# A nanobody against Sphingomonas peptidase M4

Our starting design is a nanobody that sits against peptidase M4 from Sphingomonas, using its framework as well as its CDR loops to cover two strands, their adjoining loops and one side of a helix.

The target sequence: MKPHILLPLLALSGALLPTAASAAPKPKLTMAQARAIALKRAPGAIKDAEYEHEGRGWRFSFDILQGKRIHEIGVDAMTGAIVEDKYEALDSKD

The starting nanobody: QVQLQESGGGLVQAGGSLRLSCAASGNIDDIYNSGWYRQAPGKEREFVAAIEPDGDTNYADSVKGRFTISRDNAKNTVYLQMNSLKPEDTAVYYCASIATNYWGQGTQVTVSS

Structure prediction before any mutation:
């Protein structure tokens, strides 16, 4: 189920001479803007932050420690909408 | 593994200030992504403040403008400056290394009215 295609982020995709193997669309949000959206939804310490392609498109993905839980927040890179909002407990049992 | 030691807690009157310290030691020197959490009696542990490797900080809404997190990389120490303390700030304060999920033993802060 995981996409194995890791696409480099290009600041400008219109240049022909430096052709990348594949081109990610330039996000409308910066990582800093997406971080602010995520932290407003889920105040906490960011454990991990990624710009990634998942199924429906490109997003900024954050794992945020809130006391005893990891709150996973995904922010759409073009719209800023929350596209993932779920929890993982730090002390889960097998 | 990293060991974290909090200090600086105590009893203070409302409106007062305290400075907490979190010193890291052991085989892992990982305080660049650190946070402070607190747990009041009968409540769940809650987020207070975090400092990221690039120096960006963020705070729980309840402490913004009153608390400041900082880091001294040369001393492997993270600080929490707590100003304008209120009785509702009374709690055991824990520092954590976010990358490794290691926690200190906690330091008691008691704010009397």
């Amino acid at each position: 189920m995981k996409p194995h295609i890791l696409l480099p982020l290009l600041a400008l995709s219109g240049a022909l001479l430096p052709t990348a193997a594949s081109a990610a669309p330039k996000p409308k949000l910066t990582m800093a803007q997406a971080r602010a959206i995520a932290l407003k939804r889920a105040p906490g310490a960011i454990k991990d932050a990624e710009y990634e392609h998942e199924g429906r498109g490109w997003r900024f993905s954050f794992d945020i420690l809130q006391g005893k839980r990891i709150h996973e927040i995904g922010v759409d890179a073009m719209t800023g909408a929350i596209v993932e909002d779920k929890y993982e407990a730090l002390d889960s049992k097998d | 593994q990293v060991q974290l030691q909090e200090s600086g807690g105590g009893l203070v009157q409302a409106g007062g200030s305290l400075r907490l310290s979190c010193a890291a030691s052991g085989n892992i020197d990982d305080i660049y992504n650190s946070g402070w959490y607190r747990q009041a009696p009968g409540k769940e542990r809650e987020f207070v403040a975090a400092i990221e490797p690039d120096g960006d900080t963020n705070y729980a809404d309840s402490v913004k403008g009153r608390f400041t997190i900082s880091r001294d990389n040369a001393k492997n120490t993270v600080y929490l400056q707590m100003n304008s303390l209120k009785p509702e700030d009374t709690a055991v304060y824990y520092c954590a290394s976010i990358a490794t999920n290691y926690w200190g033993q906690g330091t008691q802060v008691t704010v009397s009215s």

All structures and effects here come from computational prediction, and real binding may differ. Numbering runs sequentially along each chain, not by an antibody scheme.

The binder's N33, Y37 and N58 hydrogen-bond to the target backbone at I46, L65 and G44, respectively. Its F47, A50, I98 and W103 cover the target's P43 to A45, K47 and L65, while its E52 and D56 form salt bridges with R35 on the target helix. Each step mutates the working design, meaning the best so far, and is compared with it.

Step 1. We change N to W at position 58 and I to W at 98. N58 touches the target's L39 and G44, and I98 its A45 and K47. The pair is predicted to be strongly deleterious. No reliable pose emerges, perhaps because two bulky rings crowd the interface.

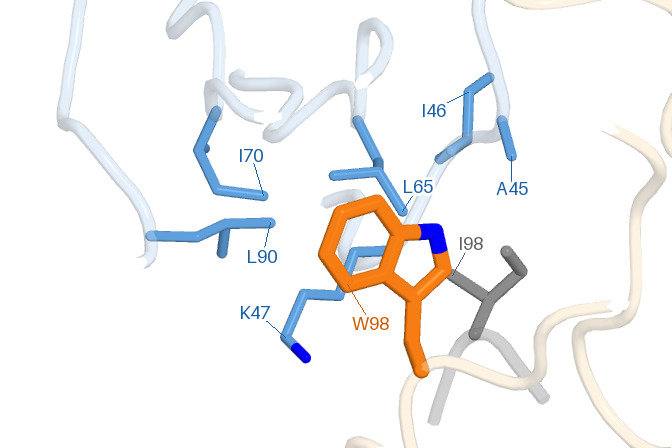
I to W at 98, overlaid on the earlier pose near target A45, K47 and L65, with the old side chain gray, the new one orange and target residues blue. Dashes in these pictures mark polar contacts in a single prediction; some don't hold up in repeat predictions, and the text doesn't count them.

Step 2. The mutations are E to D at position 52, D to W at 56, N to Q at 58 and I to L at 98. Both acids pair with target R35, while the other two residues meet target L39, G44, A45 and K47. The predicted effect is severely deleterious. The binder cannot be placed with confidence, possibly because several anchors change at once.

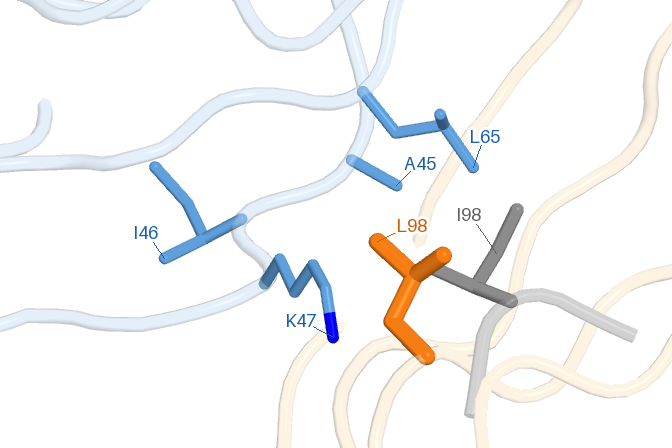
I to L at 98, with target A45, I46, K47 and L65.

Step 3. In CDR1 we change I to L at position 31, which has no stable contact, and N to Q at 33, which bonds to the backbone of target I46. This is predicted to be highly deleterious. The pose becomes uncertain, and we cannot separate the two effects.

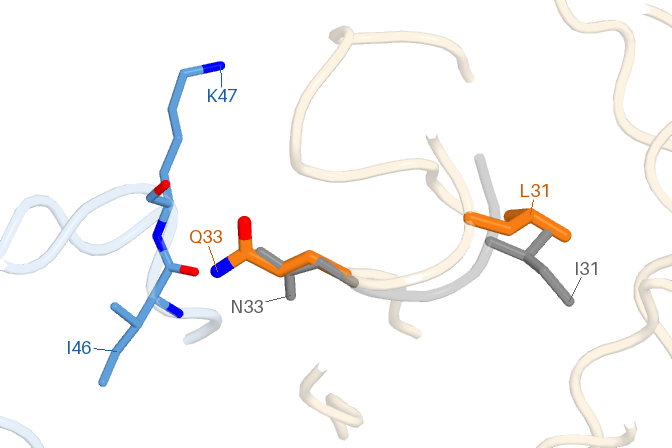
N to Q at 33 and I to L at 31, overlaid on the earlier pose beside target I46 and K47.

Step 4. Next come D to R at position 29, N to Q at 33, T to S at 57 and I to V at 98. N33 bonds to target I46 and I98 meets target A45 and K47; the others lack lasting contacts. The set is predicted to be beneficial and becomes the working design. V98 rests against target A45, K47 and L65, while Q33 only grazes I46. Binder D54 takes over from E52 in pairing with target R35, E52 leans on target I46, and binder R45 bonds to the backbone of target G67. The smaller valine may let the binder settle differently against the strands, though no mutation is isolated.

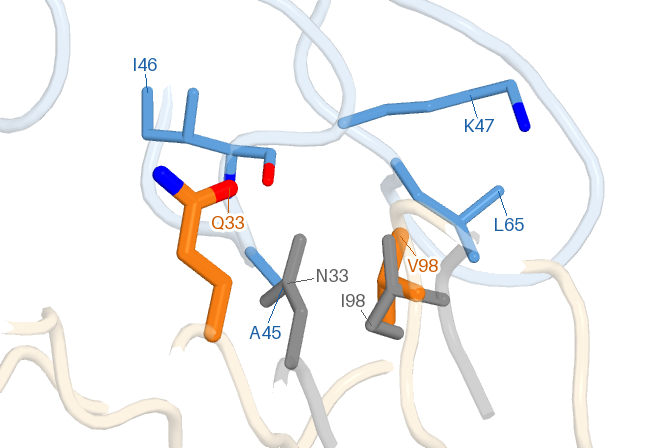
I to V at 98 and N to Q at 33, with target A45, I46, K47 and L65.

Step 5. We change Y to W at position 59 and A to G at 99, residues that brush target P43 and K47, respectively. The prediction is strongly deleterious. W59 still brushes P43, G99 loses contact, and the links from binder R45 to target G67 and binder D56 to target R35 disappear. Glycine's flexibility may loosen CDR3.

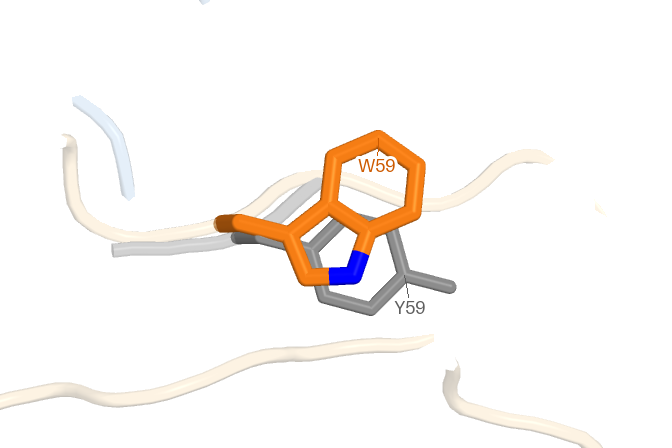
Y to W at 59, with no target residue close enough to draw.

Step 6. Here we have Y to E at position 32 and T to N at 100, neither in steady contact with the target. The predicted effect is beneficial, so both carry forward. The new residues also stay off the target, but binder Y37 gains packing and a backbone hydrogen bond at target A45, while binder E52 leaves target I46. The benefit seems indirect.

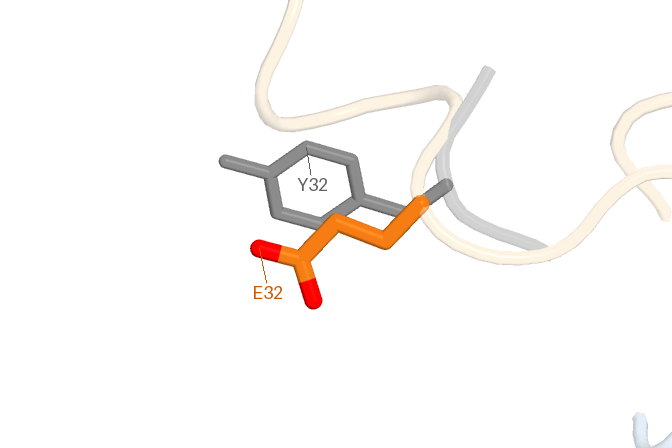
Y to E at 32, with no target residue within drawing range.

Step 7. We change E to I at position 52, D to N at 56, N to K at 58 and A to G at 99. E52 rests on target R35, which D56 now only grazes; N58 holds target L39 and G44, and A99 skims target I46 and K47. Together they are predicted to be severely deleterious. No dependable pose remains. Removing two acids and adding a lysine near an arginine plausibly spoils the charge match.

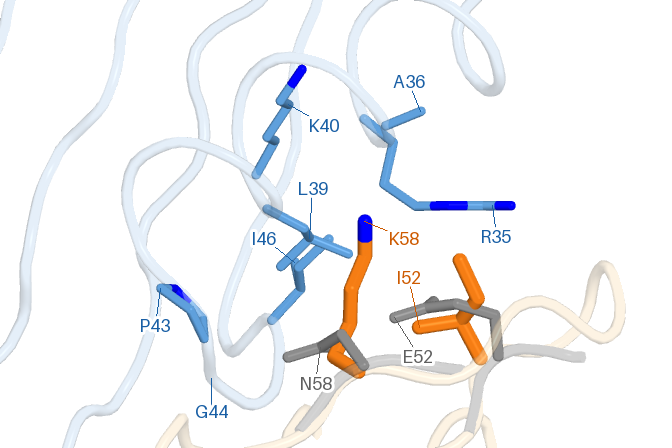
N to K at 58 and E to I at 52, overlaid on the earlier pose near target R35, L39 and G44.

Step 8. This step combines D to Y at position 54, Y to H at 59, V to W at 98 and A to P at 99. D54 pairs with target R35, V98 covers target A45, K47 and L65, and the others touch lightly. The result is predicted to be highly deleterious. W98 keeps valine's partners, but Y54 and binder E52 lose R35, and binder Y37 loses its bond to A45. Releasing the arginine may explain part of the cost.

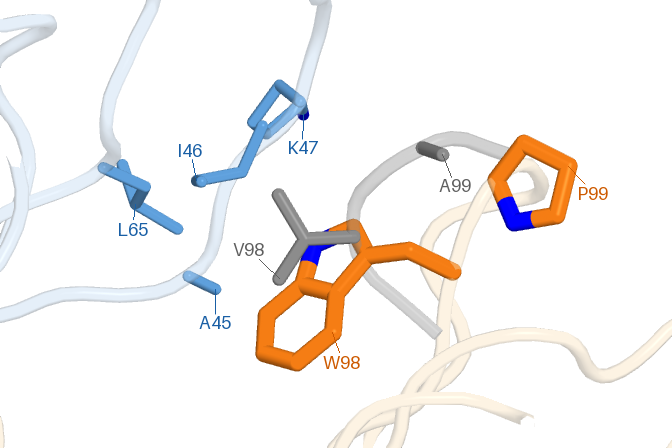
V to W at 98 and A to P at 99, with target A45, I46, K47 and L65.

Step 9. We change I to L at position 31 and N to G at 101, both without stable target contacts. A large deleterious effect is predicted. The contacts are unchanged and do not explain it.

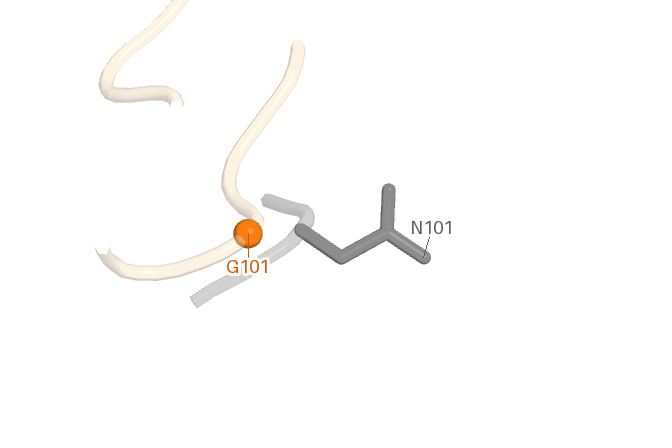
N to G at 101, with no target residue near enough to show.

Step 10. Now take E to D at position 32, Q to E at 33, P to L at 53 and D to A at 56. In the working design, Q33 lies against target I46 and bonds to its backbone, D56 grazes target R35, and the others stand clear. The combination is predicted to be strongly deleterious. It gives no trustworthy pose from which to assign a cause.

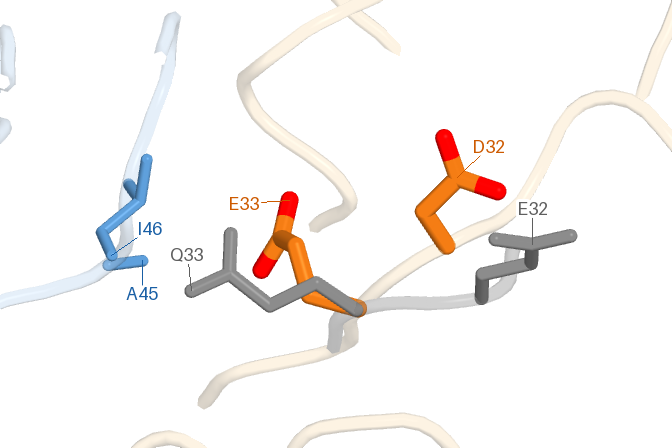
Q to E at 33 and E to D at 32, overlaid on the earlier pose by target A45 and I46.

Step 11. We make just E to D at position 32, off the interface, and Q to E at 33, the partner of target I46. Again the prediction is strongly deleterious. This pair alone suffices to unsettle the pose. Glutamate's charged side chain cannot donate a hydrogen bond as glutamine's can, so it may suit that backbone poorly, although D32 could contribute.

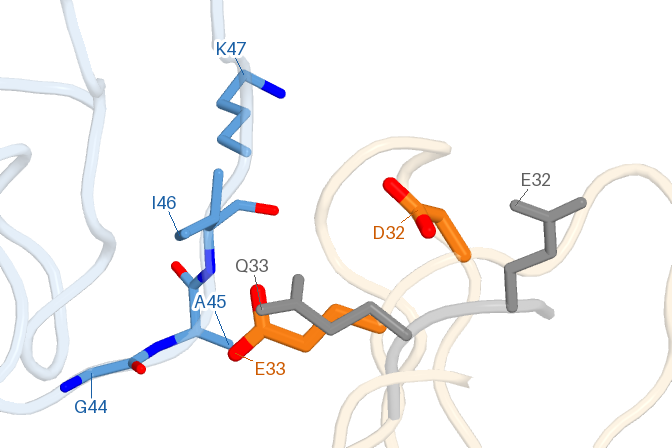
Q to E at 33 and E to D at 32, overlaid on the earlier pose along target G44 to K47.

Step 12. The mutations are A to D at position 50, D to E at 54, Y to P at 59 and V to L at 98. A50 and V98 share target A45, D54 pairs with target R35, and Y59 brushes target P43. They are predicted to be severely deleterious. The binder adopts a different pose, with D50 pairing with target R69 and both E54 and L98 disengaged. A charge facing the nonpolar A45 may disfavor the earlier arrangement.

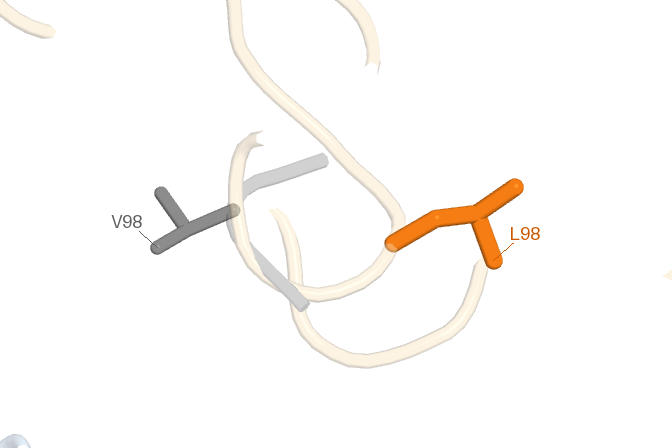
V to L at 98, with the old binder overlaid on the new pose and no target residue in range.

Step 13. We change Q to S at position 33, S to M at 34, P to L at 53 and D to A at 56. Q33 holds target I46, D56 skims target R35, and the others have no lasting contact. This is predicted to be beneficial, and all four join the working design. S33 keeps both the packing and the backbone bond, as a small hydroxyl-bearing residue can. A56 still skims R35, and M34 and L53 stay clear, so the contacts leave the gain unexplained.

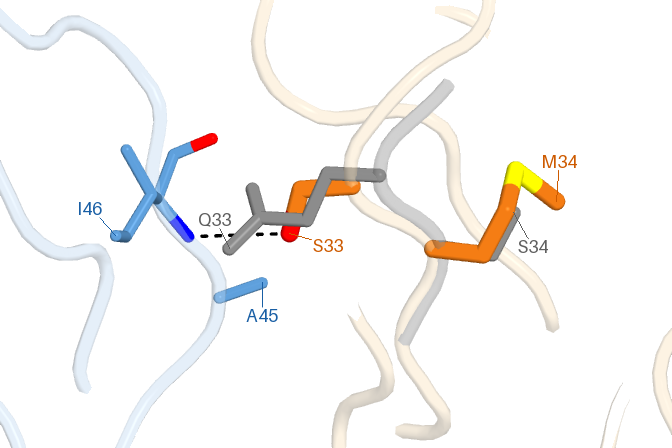
Q to S at 33 and S to M at 34, with the old binder overlaid on the new pose near target A45 and I46.

Step 14. Within CDR1 we make I to T at position 28, D to G at 30, E to D at 32 and S to E at 33. Only S33 steadily touches the target, at I46. The predicted outcome is highly deleterious. The pose is unresolved, as in steps 10 and 11, which again casts suspicion on D32 with E33.

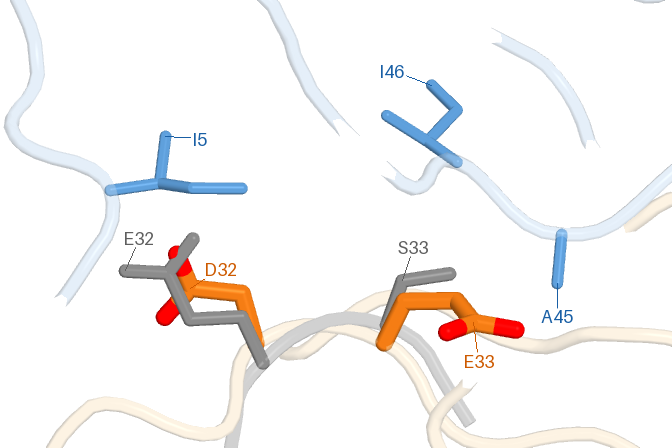
S to E at 33 and E to D at 32, overlaid on the earlier pose near target A45 and I46.

Step 15. Next are D to E at position 30, E to R at 52, A to Y at 56 and Y to D at 102. E52 lies against target R35, A56 grazes it, and the others are off the interface. The set is predicted to be strongly deleterious. No convincing pose is found; repulsion between the new arginine and R35 is one possible cause.

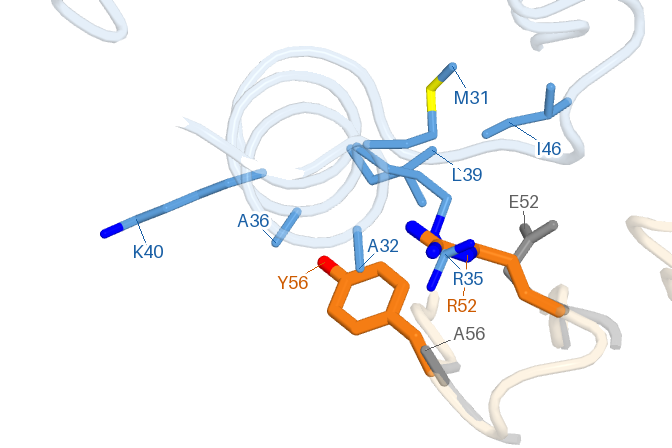
E to R at 52 and A to Y at 56, overlaid on the earlier pose near target A32, R35 and L39.

Step 16. We change D to N at position 30, S to F at 33, N to E at 58 and N to G at 100. Of these, only S33 and N58 engage the target, bonding to its backbone at I46 and G44. A severely deleterious effect is predicted. The placement becomes unreliable, perhaps because neither F33 nor E58 offers a side-chain hydrogen-bond donor.

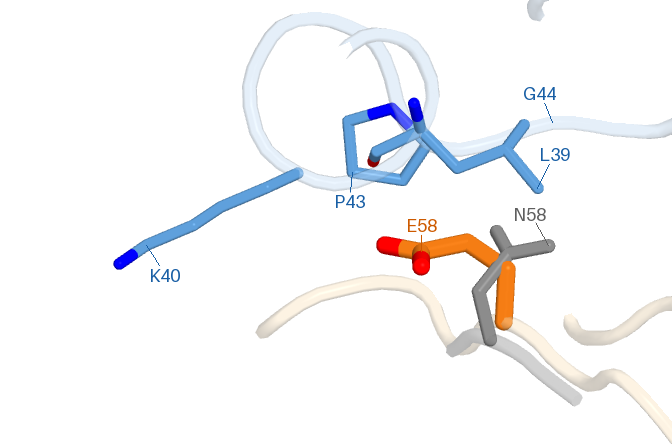
N to E at 58, overlaid on the earlier pose by target L39, K40, P43 and G44.

Step 17. Consider D to H at position 30, A to Y at 50, E to M at 52 and N to E at 100. A50 meets target A45 and E52 meets target R35; the others lack steady partners. These are predicted to be highly deleterious. There is no clear pose, and tyrosine may be too large for alanine's space.

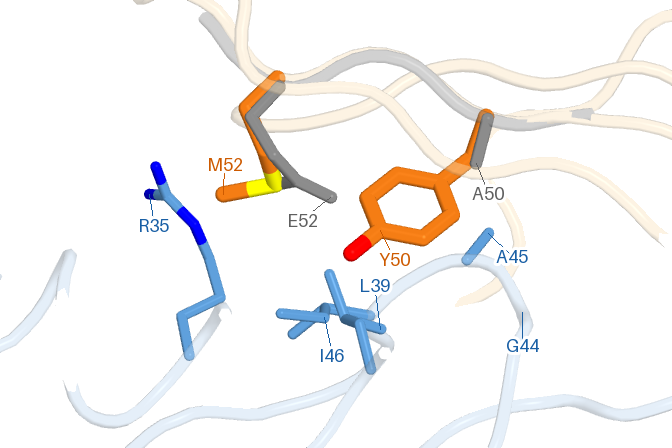
A to Y at 50 and E to M at 52, overlaid on the earlier pose near target R35, A45 and I46.

Step 18. We change S to G at position 33, which holds target I46, and D to Q at 54, which pairs with target R35. The pair is predicted to be deleterious, though less so than the earlier losses. Neither new residue keeps its contact. Binder E52 regains a salt bridge with R35, apparently without making up the difference.

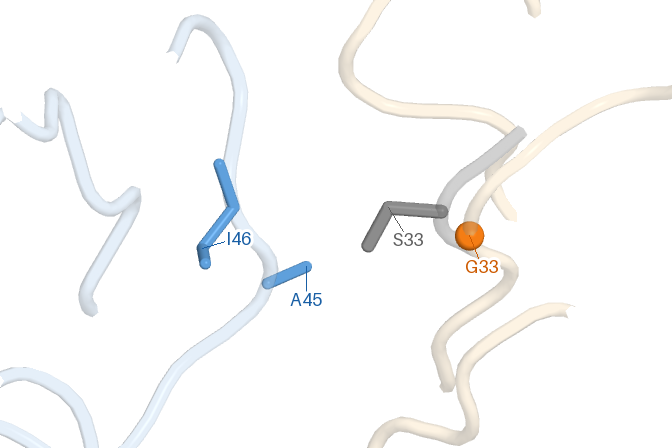
S to G at 33, with target A45 and I46.

The best design overall comes from step 13 and combines the mutations of steps 4, 6 and 13, with serine at position 33. It is predicted to be far better than the start, with moderate confidence in its interface.

Its sequence: QVQLQESGGGLVQAGGSLRLSCAASGNIRDIESMGWYRQAPGKEREFVAAIELDGASNYADSVKGRFTISRDNAKNTVYLQMNSLKPEDTAVYYCASVANNYWGQGTQVTVSS

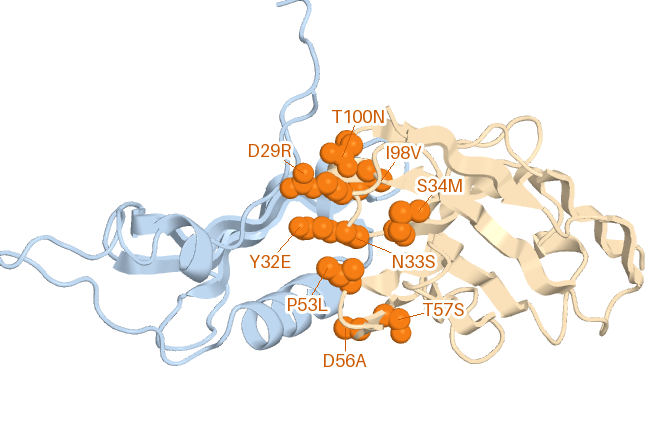
The whole final complex, with the target pale blue, the binder pale orange and side chains that differ from the start as orange spheres.

So what does this target want? The predictions favor hydrogen bonds to its exposed backbone, from binder S33 to I46, N58 to G44, Y37 to A45 and L65, and R45 to G67. At binder positions 33 and 58, that suggests neutral, polar side chains. They favor compact nonpolar residues, A50 and V98, over target A45, flanked by the binder's aromatic F47 and W103. They also favor acids beside target R35, with binder D54 forming the salt bridge and E52 alongside, while the acid at 56 appears dispensable.

The predictions disfavor D32 with E33, charge or bulk at binder position 50, replacing N58, tryptophan or leucine at 98, and positive charge facing target R35. Leucine at 31 and glycine in CDR3 also appear only in poorer designs. Because every step combines mutations, these preferences for individual positions remain inferences.